Student: How does a binder grip a site where exposed hydrophobic side chains sit among acidic and polar loops?

Tutor: It has to cover the greasy parts while giving nearby polar groups partners to replace water. Here the target is a DUF6924 domain-containing protein from Micromonosporaceae. Every structure and every gain, loss or tie we discuss is a computed estimate, not a measurement.

Student: The target sequence is MDDGIWDQDSDASLVIRTDFSRSQEWEEIQVAIAEPQTKEGFTAFVAFVDDRAFENITPPQLVEMVPADSDHAVAFLVDEETLTHPDRPILVVNLDDEDDEDDEDEDDEDDDEQGQGPQYSATFRVVPSEMWSVQNNLTIANMDWEDFAENVDGDGIFRGFK

The starting design, a 66-residue helical minibinder, is RKEERFMKSLIKAIKLFFSQLEEVIEEFEESGGEITPKELYDEIKKVINQFYDSLRNIIERFEKQQ

In silico complex, binder last:
């Protein structure tokens, strides 16, 4: 099985390879993700997972694999679209399934108009140059998933706040 | 409730800072001398700058909600 990627005591978010047919592009995307951004050199704090056990894994499959006691807010998948699209859009997967207030899942009293069915996307895409912002802000809960997911471009890719 | 979110974000930012700093130090120690003290200093400064930026954003968000 995939052993050990979830045993880290680190706050680094995982970047998981899922397409194993484009090795050069995989090497290039790792460099682009790790590249410092901004004048101060901000980076996404990530750990790369290059294990064929995750080939073609989908976001729902990944979410099912996350340990129940994990406190990671986000994970990143590098798939065929990432490696073939000119903007290299990395797939961002929401792991924080309790970003509403707390106990909301228990009642349908009503206010349910809203909260109940949050049509929040479980994923969106991000360009490498903005990955530091997504990783940092979601990891420290400085911003919410919706701050990024509702600001993607028309093609579903987050390229920065306008 | 805003104070609870503020404290949560502050604690998470501090944890992220120490996790990044620990990794920078481990890479230096494992480098066998290939990472120079100057390079270590530069990496530590980047981690500190990123932490400062996180704190500033958390504080600004909290103040806007007042």
């Amino acid at each position: 099985m995939d052993d050990g990627i979830w045993d880290q005591d680190s706050d680094a978010s995982l970047v998981i390879r899922t397409d194993f047919s484009r090795s050069q592009e995989w090497e290039e995307i790792q460099v682009a993700i790790a590249e410092p951004q901004t004048k101060e050199g901000f980076t996404a704090f990530v750990a790369f997972v290059d294990d064929r056990a995750f080939e073609n894994i989908t976001p729902p499959q990944l979410v099912e694999m996350v340990p129940a006691d994990s406190d990671h807010a986000v994970a990143f998948l590098v798939d065929e679209e990432t490696l073939t699209h000119p903007d290299r859009p990395i797939l961002v997967v929401n792991l924080d399934d309790e970003d509403d207030e707390d106990d909301e899942d228990e009642d349908d009293e009503d206010d349910d108009e809203q909260g109940q069915g949050p049509q929040y996307s479980a994923t969106f895409r991000v360009v490498p140059s903005e990955m530091w912002s997504v990783q940092n802000n979601l990891t420290i809960a400085n911003m919410d998933w919706e701050d990024f997911a509702e600001n993607v471009d028309g093609d579903g890719i987050f390229r920065g706040f306008k | 409730r805003k104070e609870e979110r503020f404290m949560k974000s502050l604690i998470k930012a501090i944890k992220l800072f120490f996790s990044q700093l620990e990794e920078v130090i481990e890479e230096f120690e494992e480098s066998g001398g290939e990472i120079t003290p100057k390079e270590l200093y530069d990496e530590i400064k980047k981690v500190i700058n990123q932490f400062y930026d996180s704190l500033r954003n958390i504080i600004e968000r909290f103040e806007k909600q007042q």

In the first trial, is K12R/K15I likely to gain or lose affinity? Binder Lys12, in helix 1, rests on target Ile140, while Lys15 grazes target Asp11.

Tutor: Likely to lose a great deal, so the start remains our reference, the best design so far. No reliable pose emerges. Removing a positive charge near Asp11 may hurt, but the substitutions cannot be judged separately.

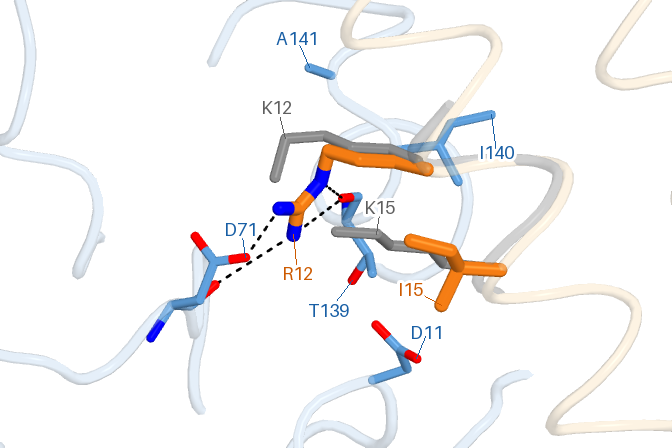
K12R/K15I near target Asp11 and Ile140, with old side chains gray, new ones orange and target residues blue. Each close-up shows one of several predicted models, with close polar atoms joined by dashes; the text follows the consensus of the predictions, so the two can differ.

Student: What happens with L16R/R61G? Binder Leu16 contacts target Phe45, Thr139 and Ile140, and its backbone hydrogen-bonds to Asp11. Arg61, in helix 2, engages target Asn142 and Asp144.

Tutor: Predicted affinity falls sharply, with no dependable pose. Arginine probably brings charge into a greasy patch, while glycine forfeits a salt bridge and can loosen the helix.

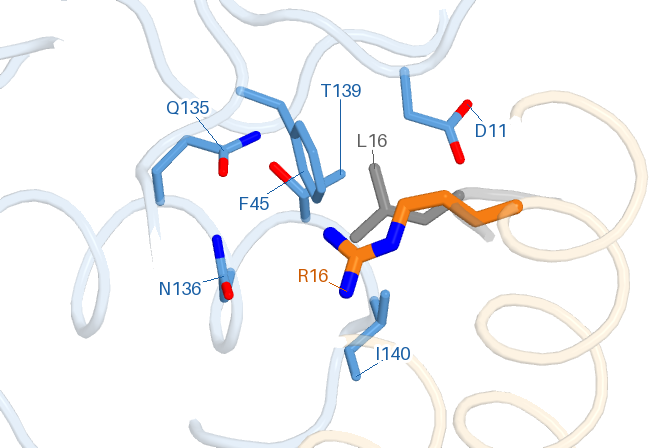
L16R beside target Phe45, Thr139 and Ile140.

Student: Is Q50Y/N57F tighter or looser than the reference? In helix 2, Gln50 lies against target Phe42 and hydrogen-bonds to Asn136 and the Thr43 backbone. Asn57 just brushes target Asn142.

Tutor: Much looser, by prediction, and the binder's placement is uncertain. The rings may crowd these polar surroundings.

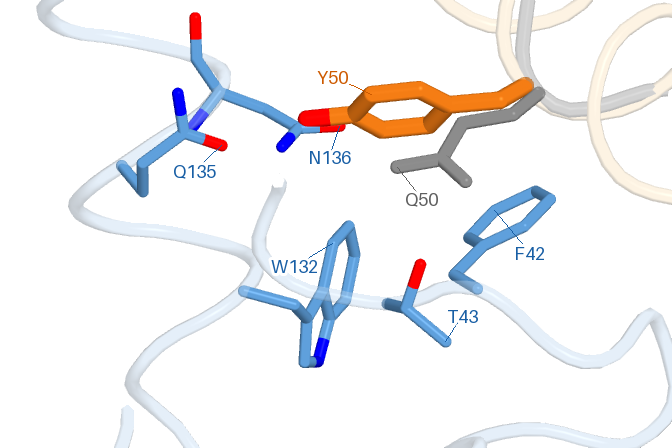
Q50Y laid onto the earlier pose, near target Phe42, Thr43 and Asn136.

Student: Suppose I introduce N57S alone, at that glancing contact with target Asn142?

Tutor: Predicted binding increases, and this becomes the reference. Ser57 hydrogen-bonds to Asn142, probably because its short side chain puts a hydroxyl at a suitable distance.

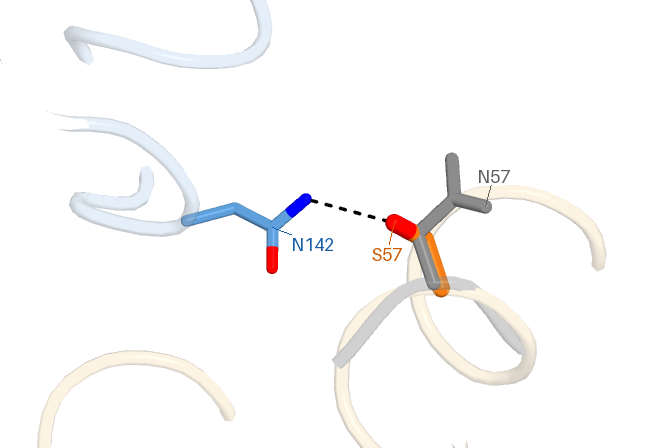
N57S beside target Asn142.

Student: Would S19P/Q20I leave binding unaffected? Both helix 1 residues touch target Phe45, and Ser19 also hydrogen-bonds to the target's Asp11 backbone.

Tutor: No, predicted binding drops steeply, leaving no credible pose. Proline lacks the hydroxyl and tends to kink helices, although isoleucine could contribute too.

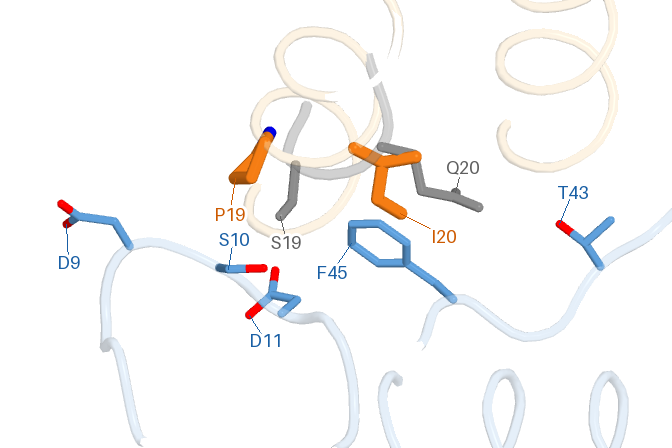
S19P/Q20I laid onto the earlier pose, near target Asp11 and Phe45.

Student: Does K12T improve affinity? It replaces the lysine lying on target Ile140.

Tutor: No, computed affinity drops heavily, and no pose is trustworthy. Threonine is probably too short to cover Ile140 as lysine's hydrocarbon stem does, and it suits helices less well.

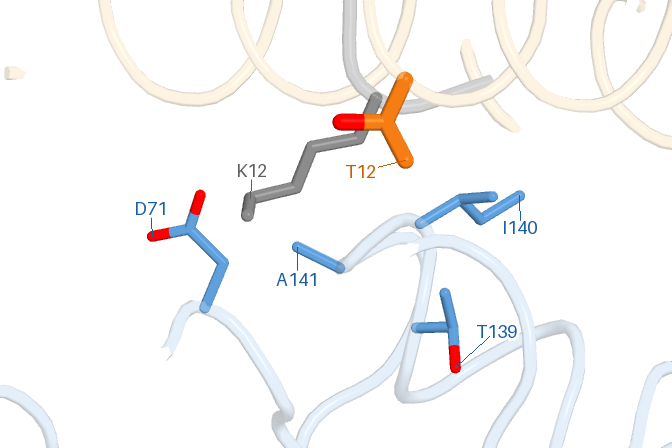
K12T near target Thr139 and Ile140.

Student: Is K12R/L16I likely to gain or lose? Both original residues touch target Ile140, and Leu16 also meets Phe45 and Asp11.

Tutor: Likely to lose affinity. Arg12 keeps Ile140 and hydrogen-bonds to the target's Thr139 backbone. Ile16 touches Asp11, Phe45 and Thr139 but loses Ile140 and the backbone hydrogen bond to Asp11. Its earlier branching may fit poorly, though arginine could share the blame.

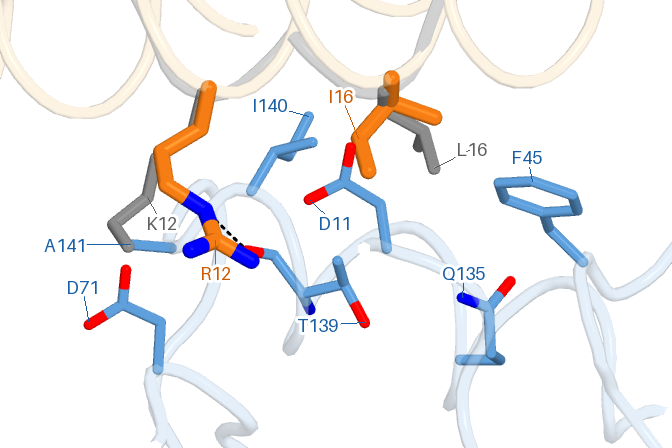
K12R/L16I among target Asp11, Phe45, Thr139 and Ile140.

Student: What happens with E22D? Glu22, in helix 1, has no lasting target contact.

Tutor: Predicted affinity holds steady, and the reference keeps Glu22. Aspartate makes no lasting contact either and preserves the charge, so the target probably sees little difference.

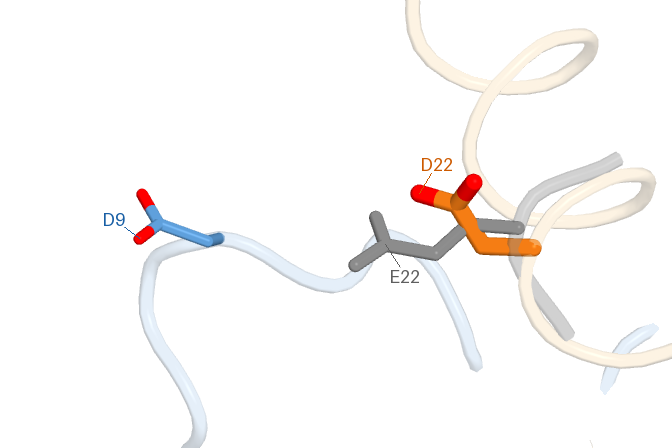
E22D with target Asp9.

Student: Is D53F tighter or looser? Asp53, in helix 2, sits against target Phe42.

Tutor: Neither; modelled affinity about matches the reference, so Asp53 stays. The ring touches target Phe42 and Trp132, but that extra contact brings no clear benefit.

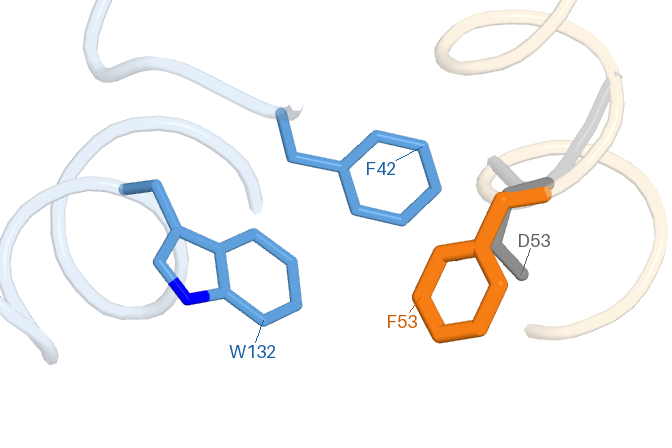
D53F beside target Phe42 and Trp132.

Student: Suppose I try K8Y/D53L? Lys8, in helix 1, forms a salt bridge with target Glu98, and Asp53 touches Phe42.

Tutor: Predicted binding decreases. Tyr8 hydrogen-bonds to target Asp71 and touches Ala141, while Leu53 meets target Glu40 and Phe42. Binder Lys12 gains a salt bridge to Asp11, but Ser19 loses its hydrogen bond there. Since position 53 tolerates phenylalanine, losing Lys8's charge is a plausible, unproven cause.

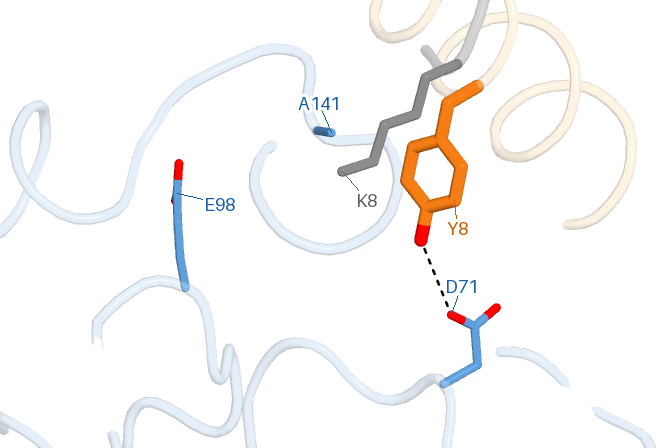
K8Y near target Asp71, Glu98 and Ala141.

Student: Would R5E/S54T leave binding unaffected? Arg5, in helix 1, pairs with target Asp144 and hydrogen-bonds to the Ala141 backbone. Ser54, in helix 2, skims target Asn136 and Ile140.

Tutor: No, predicted binding drops severely, without a convincing pose. Glutamate would face a like charge at Asp144, a likely problem, though threonine's effect is unknown.

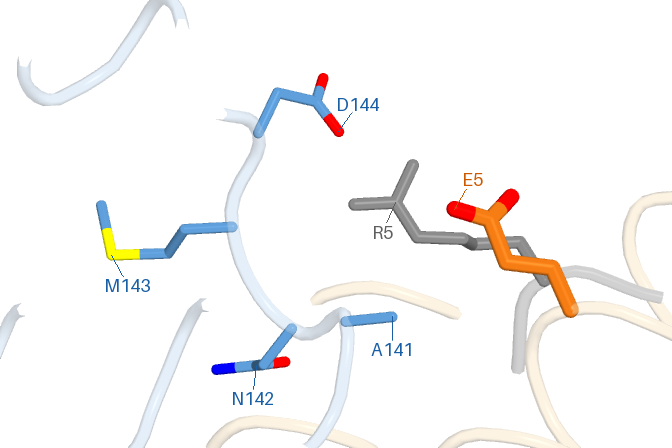
R5E near target Ala141 and Asp144.

Student: Does D53M/S57L improve affinity? Asp53 touches target Phe42, and Ser57 hydrogen-bonds to target Asn142.

Tutor: No, computed affinity drops greatly. Met53 keeps Phe42, and Leu57 reaches target Phe42 and Asn136, bonding to Asn142 through its backbone. Across the interface, binder Ala13 loses Ile140 and Leu16 loses Phe45. Bulk at 57 may disturb the seating, which also fits the trial containing N57F.

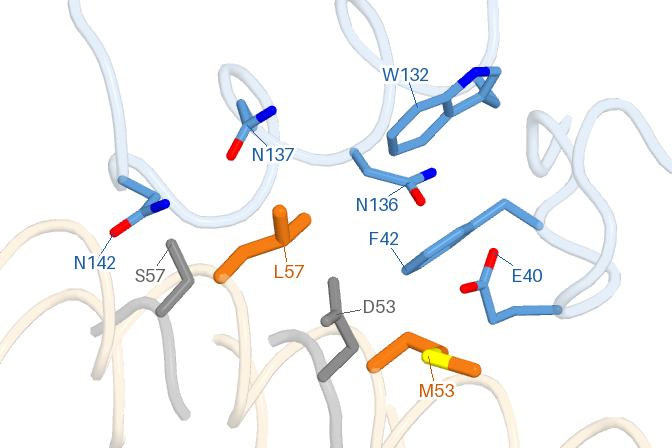
D53M/S57L near target Phe42, Asn136 and Asn142.

Student: Is A13R likely to gain or lose? Ala13, in helix 1, sits on target Ile140.

Tutor: Likely to lose affinity. Arginine still touches Ile140, but binder Leu16 and Ser19 lose their previous hydrogen bonds to target Asp11, although Ser19 forms a different one. The larger side chain may nudge the helix.

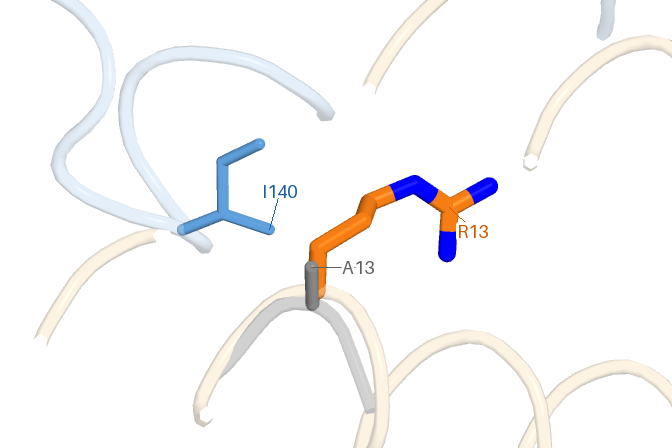
A13R against target Ile140.

Student: What happens with F6L/N49A? Phe6, in helix 1, has no regular target contact, and Asn49, in helix 2, grazes target Phe42.

Tutor: Predicted affinity rises, and both substitutions join the reference. Leu6 stays out of the interface, while Ala49 settles against Phe42. Binder Gln50 trades its hydrogen bonds to target Thr43 and Asn136 for one to Trp132. Alanine favors helices and may let the ring approach, but Leu6 could also matter.

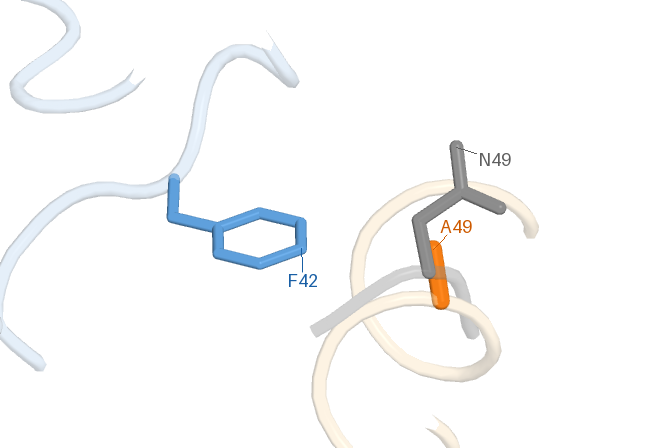
N49A beside target Phe42.

Student: Is Q50E/S54N tighter or looser? Binder Gln50 now touches target Phe42 and hydrogen-bonds to Trp132, while Ser54 hydrogen-bonds to target Asn136.

Tutor: Tighter, by prediction, making this the reference. Both hydrogen bonds persist, while Glu50 adds packing on Trp132 and Asn54 reaches target Ile140. Carboxylate is a good acceptor for tryptophan's NH, and asparagine fills more space than serine. Either may explain the gain.

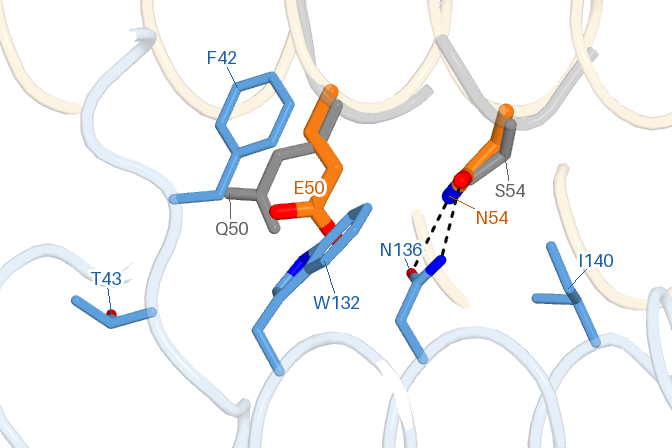
Q50E/S54N among target Phe42, Trp132, Asn136 and Ile140.

Student: Suppose I introduce I25T/E27A? Neither helix 1 residue keeps contact with the target.

Tutor: Predicted binding decreases sharply. The replacements make no steady contact either, so the interface offers no explanation. Perhaps the binder's own fold suffers.

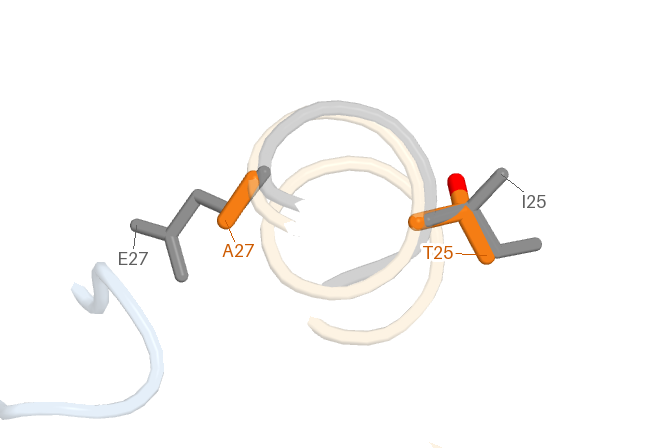
I25T/E27A, with the old binder laid onto the new pose and no target residue close enough to draw.

Student: Would E23S/K46I leave binding unaffected? Glu23, in helix 1, rests on target Phe45, and Lys46, in helix 2, brushes target Gly41 and Phe42.

Tutor: No, predicted binding drops a long way. The pose shifts: Ser23 meets Gly41, Ile46 has no lasting contact, and binder Arg5 and Ser9 lose their bonds to target Ala141, with Arg5 also leaving Asp144. Shortening residue 23 may uncover Phe45, but neither substitution is isolated.

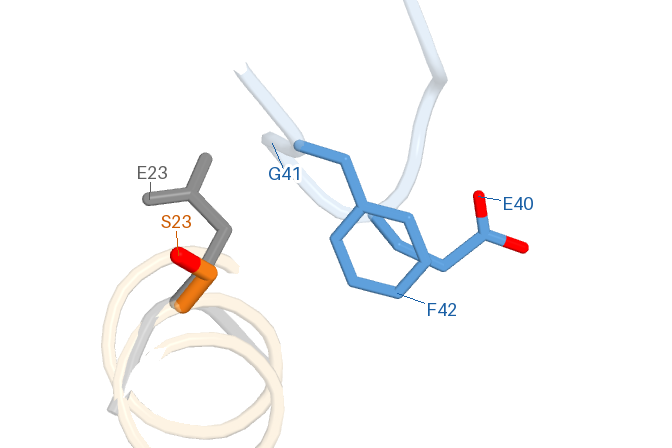
E23S near target Glu40, Gly41 and Phe42, with the old binder laid onto the new pose.

Student: Which design is best overall?

Tutor: The one carrying F6L/N49A/Q50E/S54N/N57S, predicted to bind far better than the start, with a confidently modelled interface. Its sequence is RKEERLMKSLIKAIKLFFSQLEEVIEEFEESGGEITPKELYDEIKKVIAEFYDNLRSIIERFEKQQ

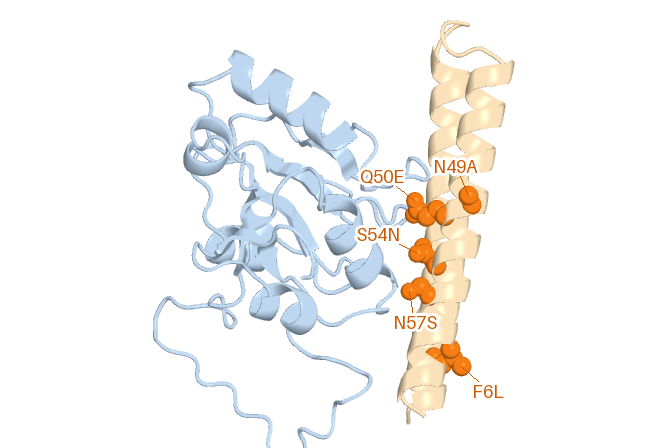
The whole final complex, with the target pale blue, the binder pale orange and side chains that differ from the start as orange spheres.

Student: What does this target want from a binder?

Tutor: The predictions favor close coverage of target Ile140, Phe45 and Phe42, bordered by polar partners. On helix 1, that means a long side chain at 12, a small one at 13 and leucine at 16 around Ile140, with Leu16, Ser19, Gln20 and Glu23 covering Phe45. Arg5 pairs with target Asp144, while Ser9 and Ser19 hydrogen-bond to target backbone.

On helix 2, they favor alanine at 49 against Phe42, an acceptor at 50 for target Trp132, asparagine at 54 for target Asn136 and a small hydroxyl at 57 for target Asn142. Ile58 and Arg61 add packing, and position 53 tolerates a ring without benefit.

They argue against bulk at 13 or 57 and shortening 12. Paired trials also caution against charge at 16, acid at 5, proline at 19, and assuming that residues away from the interface are free to change.